Q: The target is Holliday junction resolvase: MKNRIVVSFEINPTPASRPRVARLGTFYGNKYKGFKKDMDELLLDIDKEWLEGLIFADMTFFVAIPKSWSKKKKKLKSGQWCDNNADLDNYEKAILDSLSGAYFHDDRQIVQQQSKKIWADTGSIKIILEEVT

The starting nanobody, numbered sequentially like the target, is: QVQLVESGGGVVQAGGSLRLSCAASGSLSGIFSMAWYRQAPGNVRRLVAAIYANESNPNYEDSVRGRFTISRDNAENTVSLQMNSLKPEDTAIYYCNVEAFVGTGRANGESWGQGTQVTVSS

Modelled complex:
Amino acid sequence: MKNRIVVSFEINPTPASRPRVARLGTFYGNKYKGFKKDMDELLLDIDKEWLEGLIFADMTFFVAIPKSWSKKKKKLKSGQWCDNNADLDNYEKAILDSLSGAYFHDDRQIVQQQSKKIWADTGSIKIILEEVT
Amino acid sequence: QVQLVESGGGVVQAGGSLRLSCAASGSLSGIFSMAWYRQAPGNVRRLVAAIYANESNPNYEDSVRGRFTISRDNAENTVSLQMNSLKPEDTAIYYCNVEAFVGTGRANGESWGQGTQVTVSS
């Protein structure tokens, strides 16, 4: 029987390696550094139960709806496809980098992956890791 | 570990109603979702309805939209499924599903109930 792990992280999705230049300087490192720090804290007390085989990764990014949107727009968009400016592959890179060393030893174990991004009232990331062999 | 106890299944005539209930107990640091799935004989288990902590609107399978209502009691950690206007094709084993945020158990945040039979006779 294949090992399967379903975990969810209470954290807003953050894209890897996407710098933003602002009047006060560049924030790309601080934002992504913040995400990595928060993920490390979320993973701090997890049990050491590694997936040793080849992995299928299914990733759902629940992107927090901007607070500036109207109540009508928030209700309409909650649960719908997210069309923000962040690229889906940068979301994938950020979360998989954090999970390496916590659930599996090496990204090369990921032989199949899929993902989607969805608007949500609060940010979170759902991950399914399933051994394929 | 989260333990799930389901109730409310049974036999009902077409057009009738049933209410399923699922109580979650155990160490719960946070719940990402509570959901009902169903499995008819010879078929795969399929999502019926779900409540996500990060969304205001429940998600429903198209075939039950308007007839079924999922609700959650956060104080009791209970999810219910009100099933109205039941049809013979709703006959299945109904399963409760809970997904917890990380911090309730590392290996797997997903828990399943044992299932409750719903049979709708014509």

A: Every structure and binding effect here is computed rather than measured.

Q: Is giving the nanobody valine in place of Asn54 and serine in place of Phe101 neutral for binding?

A: No, it's predicted to be detrimental. In CDR2, Asn54 hydrogen-bonds to the target's Asp121 and Ser124, while Phe101 in CDR3 lies against target Ser8, Phe9 and Glu10. The variant has no reliable modelled placement, so its contacts can't explain the loss. The starting design remains the template, the best so far.

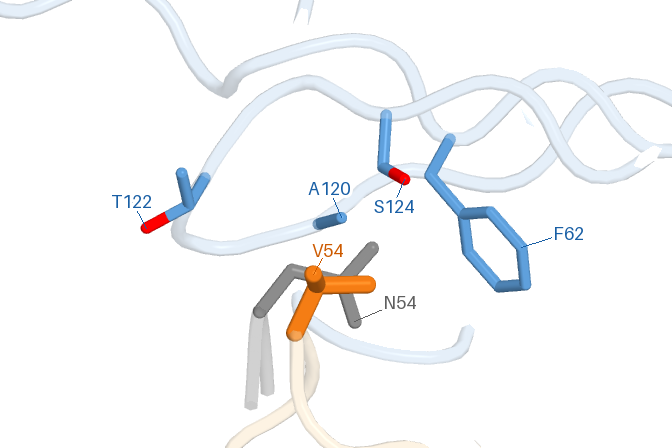
Valine (orange) in place of Asn54 (gray), with target residues in blue, including Phe62 and Ser124. The close-ups each come from a single predicted structure, whose polar contacts are dashed; some don't hold up in repeat predictions, and the text doesn't count them.

Q: Should leucine in place of Glu55, with serine in place of Thr104, count as a gain in binding?

A: Yes, a large predicted gain, and both changes enter the template. Glu55 in CDR2 only grazes the target, whereas leucine nestles against its Phe62, Gly79 and Ala120. The binder's Asn54 and Ser56 also gain hydrogen bonds. Neither residue at CDR3 position 104 makes lasting target contact, so a better hydrophobic match at 55 is the likely reason, though this step doesn't isolate it.

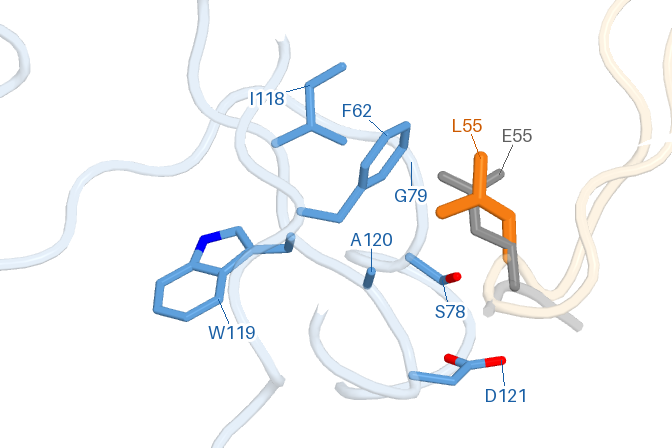
Leucine in place of Glu55, with target Phe62, Gly79 and Ala120.

Q: Is the variant with aspartate in place of Ser56 predicted to bind more strongly?

A: No, it's expected to bind more weakly. This CDR2 serine hydrogen-bonds to target Ser78 and Asp121. Aspartate keeps the Ser78 bond but loses those to Asp121, whose nearby negative charge probably repels it.

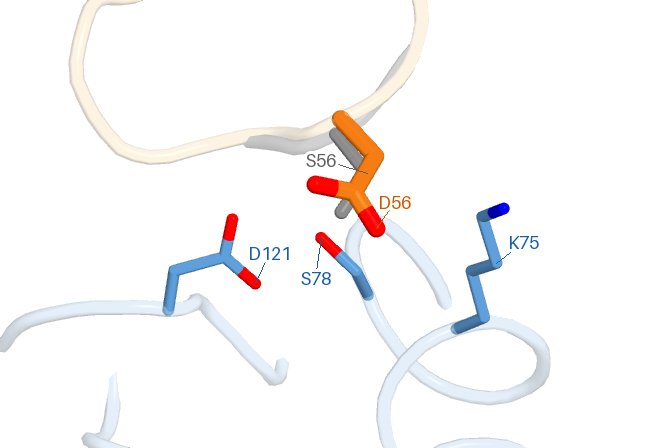
Aspartate in place of Ser56, with target Ser78 and Asp121.

Q: Would I regret ordering arginine in place of Phe32?

A: Probably; predicted binding gets much worse. Phe32 in CDR1 rests against target Ser8, Phe62 and Lys126. Arginine keeps only Ser8 of these, adding a salt bridge to target Glu10 and a hydrogen bond to Ser124. Those polar links apparently can't replace the aromatic packing.

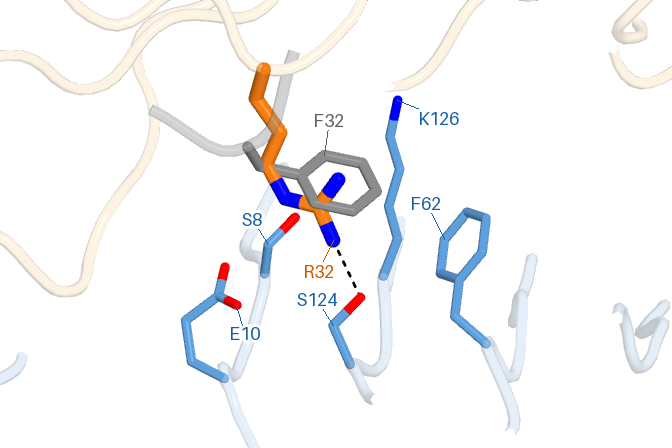
Arginine in place of Phe32, with target Glu10, Phe62 and Lys126.

Q: Is alanine in place of Ser56 a neutral change?

A: Yes, about neutral in the prediction, so the template keeps serine. Alanine retains the backbone bond to target Ser78 and loses the bonds to Asp121. Those seem dispensable, which suggests that aspartate's problem here is its charge.

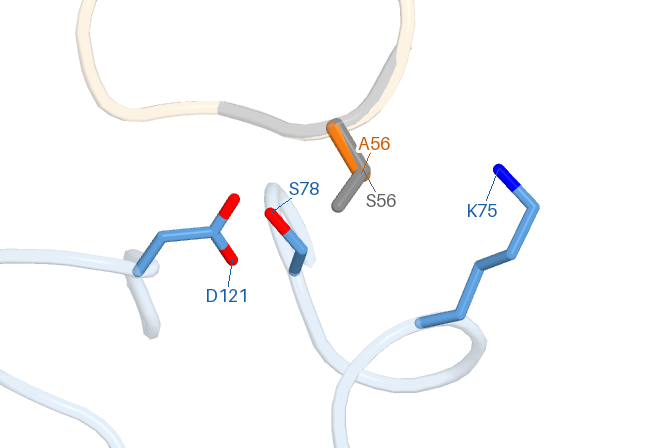
Alanine in place of Ser56, with target Ser78 and Asp121.

Q: Should leucine in place of Asn108 be considered a gain-of-binding change?

A: Yes, it gains predicted binding and joins the template. Asn108 in CDR3 hydrogen-bonds to the backbone of target Arg4 and Val6. Leucine pairs its own backbone with target Val6 and lies against Val6, Val7, Ser8 and Lys126. The nanobody also shifts, bringing its Tyr52 onto target Phe62, its Leu55 onto Ile118 and its Asn57 into a backbone bond with Ser78. The benefit may reflect both strand packing and this repositioning.

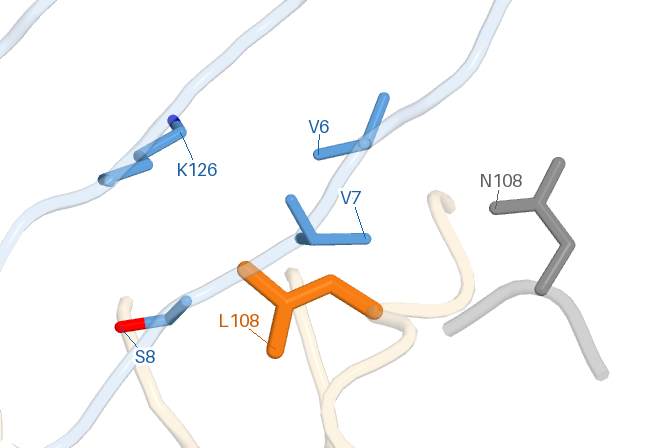
Leucine in place of Asn108, with target Val6, Val7, Ser8 and Lys126, the old binder overlaid on the new pose.

Q: Do alanine in place of Asn57 and histidine in place of Phe101 strengthen predicted binding?

A: No, modelled binding is much weaker. Asn57 in CDR2 hydrogen-bonds to the backbone of target Lys75 and Ser78, and alanine loses those bonds. Histidine only brushes target Ser8, where Phe101 sits snugly. Either loss could contribute.

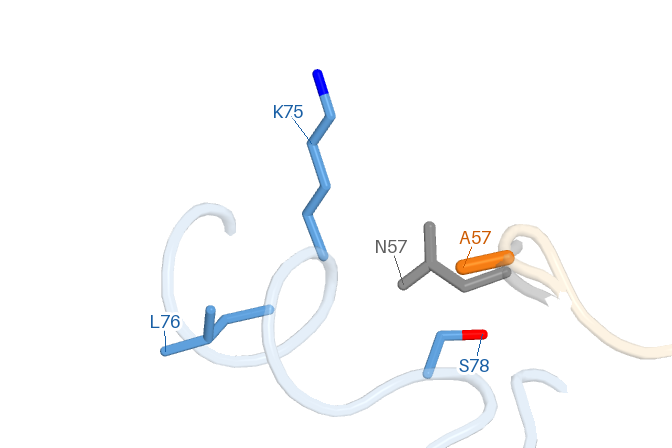
Alanine in place of Asn57, with target Lys75 and Ser78.

Q: Is leucine in place of Asn57 something I'd regret ordering?

A: Probably; computed binding falls sharply. Leucine is close to asparagine in size but lacks its hydrogen-bonding amide. It merely skims target Lys75 and Ser78, and the binder's Asn59 loses contact with target Trp81. This stretch of target backbone seems to need a polar partner.

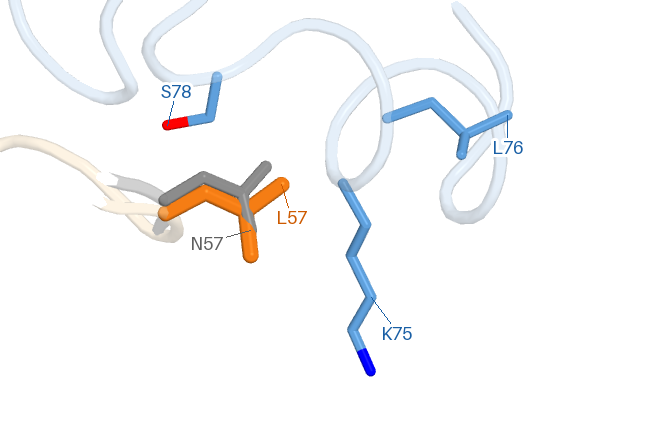
Leucine in place of Asn57, with target Lys75, Leu76 and Ser78.

Q: Is tyrosine in place of Asn54 neutral as far as binding goes?

A: No, it's predicted to be very detrimental. Asn54 touches target Phe62 and hydrogen-bonds to Asp121, Thr122 and Ser124. Tyrosine keeps only a faint contact with Asp121, and the binder's Leu55 loses some packing too. The ring is probably too bulky to reproduce this network.

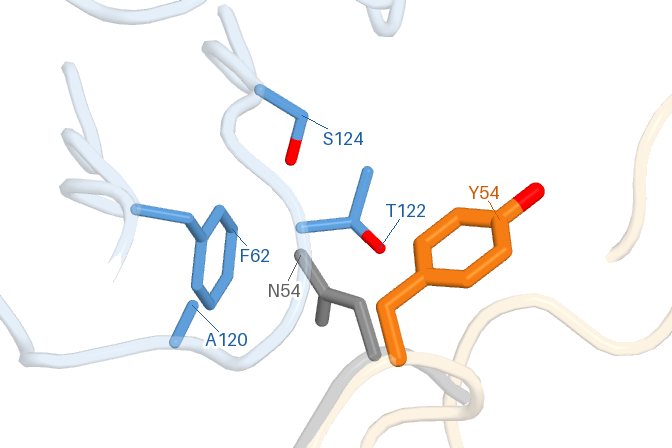
Tyrosine in place of Asn54, with target Phe62, Thr122 and Ser124.

Q: Should lysine in place of Phe32, with methionine in place of Glu110, count as a gain?

A: No, it's a large predicted loss. Lysine trades Phe32's packing for a salt bridge to target Glu10, much as arginine does. In CDR3, methionine contacts target Val6 and Ile128 but gives up Glu110's salt bridge to target Arg4. The two effects can't be separated.

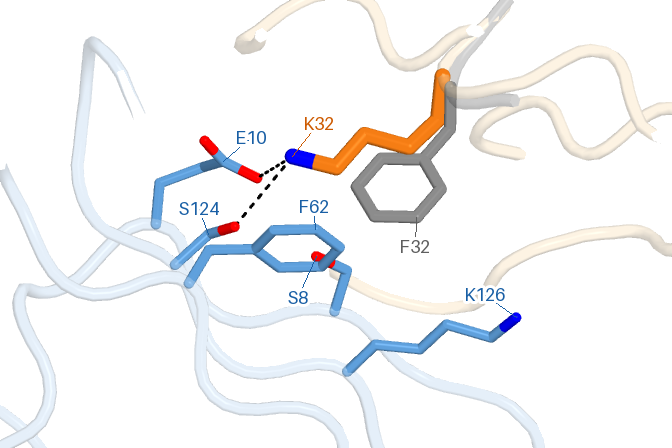
Lysine in place of Phe32, with target Glu10 and Phe62.

Q: Is stronger binding predicted with arginine in place of Tyr52 and valine in place of Ala107?

A: No, it's expected to be far weaker. Tyr52 in CDR2 leans on target Phe62, whereas arginine finds no stable partner. At CDR3 position 107, both residues hardly reach target Val6 and Val7. The lost aromatic contact is a plausible cause, though valine may contribute.

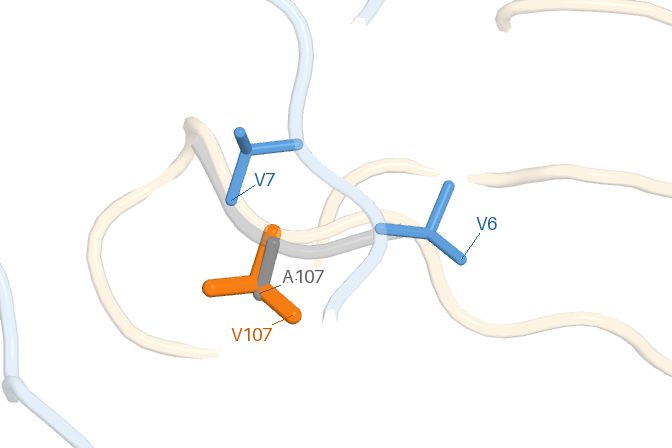
Valine in place of Ala107, with target Val6 and Val7.

Q: Would I regret leucine in place of Phe101 together with tyrosine in place of Leu108?

A: Probably; modelled binding gets much worse. Position 101 loses its contact with target Ser8. Tyr108 pairs with the target backbone at Ser8 instead of Val6 and hydrogen-bonds to Glu10, while CDR2 loses contacts. Together the changes may pull the loops out of their favored alignment.

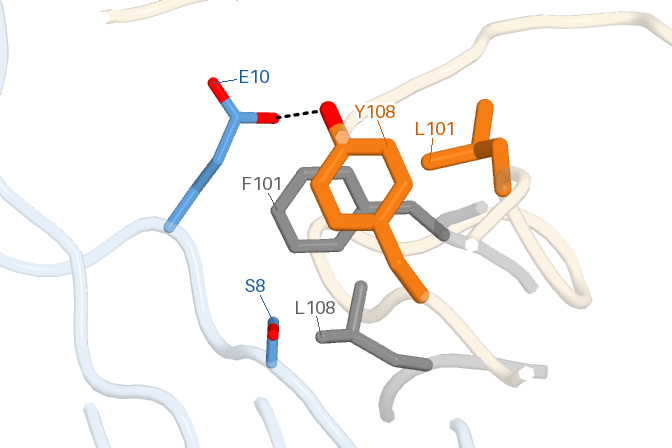
Tyrosine in place of Leu108 and leucine in place of Phe101, with target Ser8 and Glu10, the old binder overlaid on the new pose.

Q: Is tyrosine in place of Glu99, with phenylalanine in place of Leu108, a neutral step?

A: No, it's highly detrimental in the prediction. Phenylalanine keeps leucine's contacts. Tyr99 in CDR3 lies against target Val6 and Lys126, but the salt bridge to Lys126 is gone, and the binder's Phe32 loses some packing. The missing charge or crowding by the rings could be responsible.

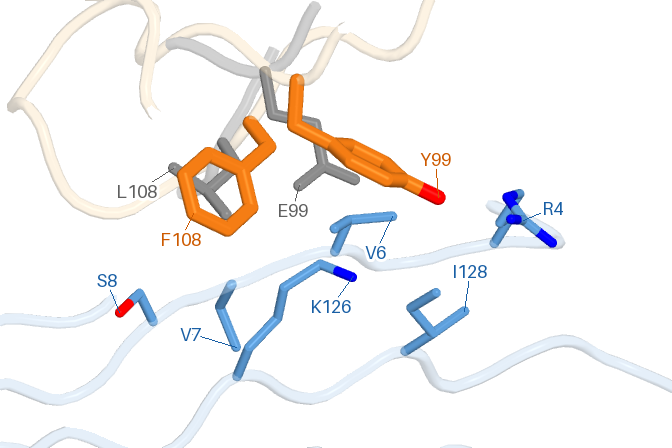
Phenylalanine in place of Leu108 and tyrosine in place of Glu99, with target Val6, Ser8 and Lys126.

Q: Do tyrosine in place of Asn54 and methionine in place of Asn59 make a gain-of-binding variant?

A: No, predicted binding drops steeply. Here Tyr54 keeps the backbone bond to target Asp121 and reaches Glu10, but again lacks the hydrogen bonds to Thr122 and Ser124. Also in CDR2, methionine loses Asn59's bond to target Gly79 and its contact with Trp81. Tyr54 is already costly alone, so methionine's share is unclear.

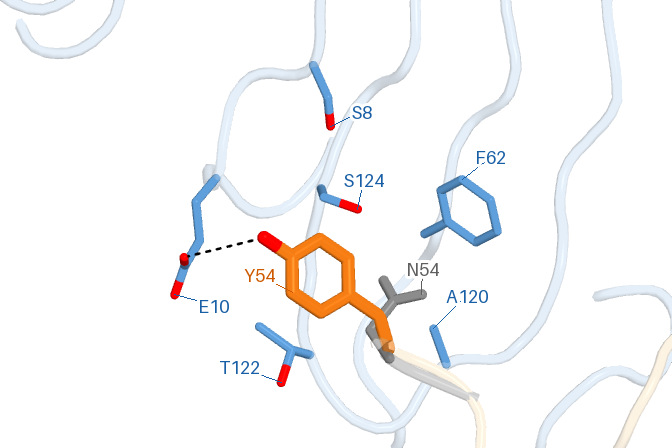
Tyrosine in place of Asn54, with target Glu10, Thr122 and Ser124.

Q: Is the variant with glycine in place of Asn57 predicted to bind more strongly?

A: No, it's computed to bind more weakly. Glycine has no side chain, and the hydrogen bonds to target Lys75 and Ser78 disappear, again suggesting that they matter. The contacts don't explain why it costs less than leucine.

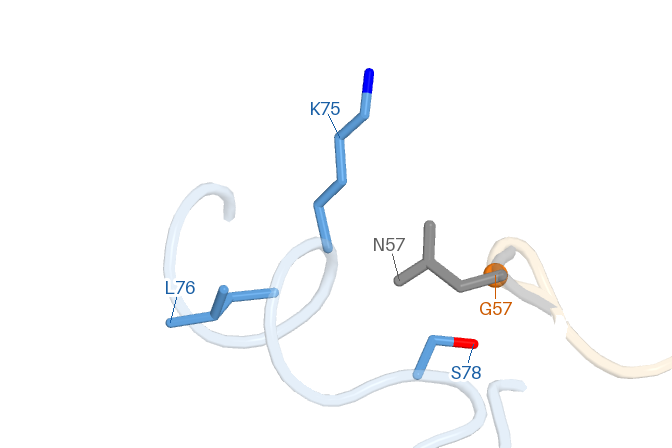
Glycine in place of Asn57, with target Lys75 and Ser78.

Q: Would I regret ordering glutamine in place of Asn57 with tyrosine in place of Asn59?

A: Probably; predicted binding gets worse. Glutamine touches target Lys75 and Ser78 without asparagine's hydrogen bonds, perhaps because its amide sits too far out. Tyrosine rests on target Lys116 and Ile118 but loses the Gly79 bond and Trp81 contact. Either change could account for the decline.

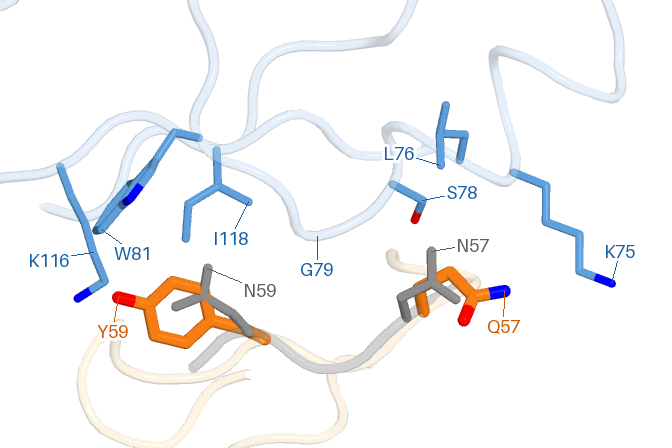
Tyrosine in place of Asn59 and glutamine in place of Asn57, with target Ser78, Trp81 and Ile118.

Q: Which design comes out best overall?

A: The template with leucine in place of Glu55, serine in place of Thr104 and leucine in place of Asn108. Its predicted binding is far better than the starting design's, and its interface is modelled with confidence.

Its sequence is: QVQLVESGGGVVQAGGSLRLSCAASGSLSGIFSMAWYRQAPGNVRRLVAAIYANLSNPNYEDSVRGRFTISRDNAENTVSLQMNSLKPEDTAIYYCNVEAFVGSGRALGESWGQGTQVTVSS

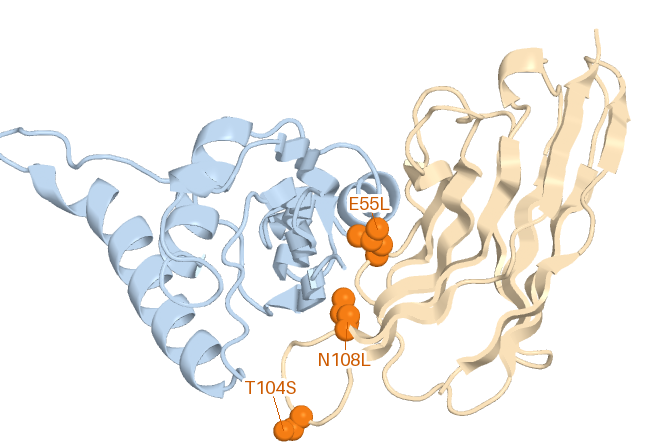
The final complex, with the target pale blue, the binder pale orange and the changed side chains as orange spheres.

Q: What does this target want from a binder?

A: The predictions favor hydrophobic cover around target Phe62, supplied by aromatic rings at binder positions 32 and 52 and leucine at 55. They also favor leucine at 108, lying along the target strand from Val6 to Ser8. The binder's Arg106, never varied, pairs with the same strand and forms a salt bridge to target Asp45.

At binder positions 54 and 57 they favor asparagine, whose short amide seems suited to the nearby target backbone, while 56 accepts serine or alanine. Keeping Asn59, Phe101 and the glutamates at 99 and 110, which face target Lys126 and Arg4, also looks preferable, though that evidence comes only from paired changes.

They disfavor a negative charge beside target Asp121, a positive residue at binder position 32, a bulky ring at 54 and losing the hydrogen bonds at 57. Aromatic rings at 108 also fare poorly, though they appear only alongside other changes.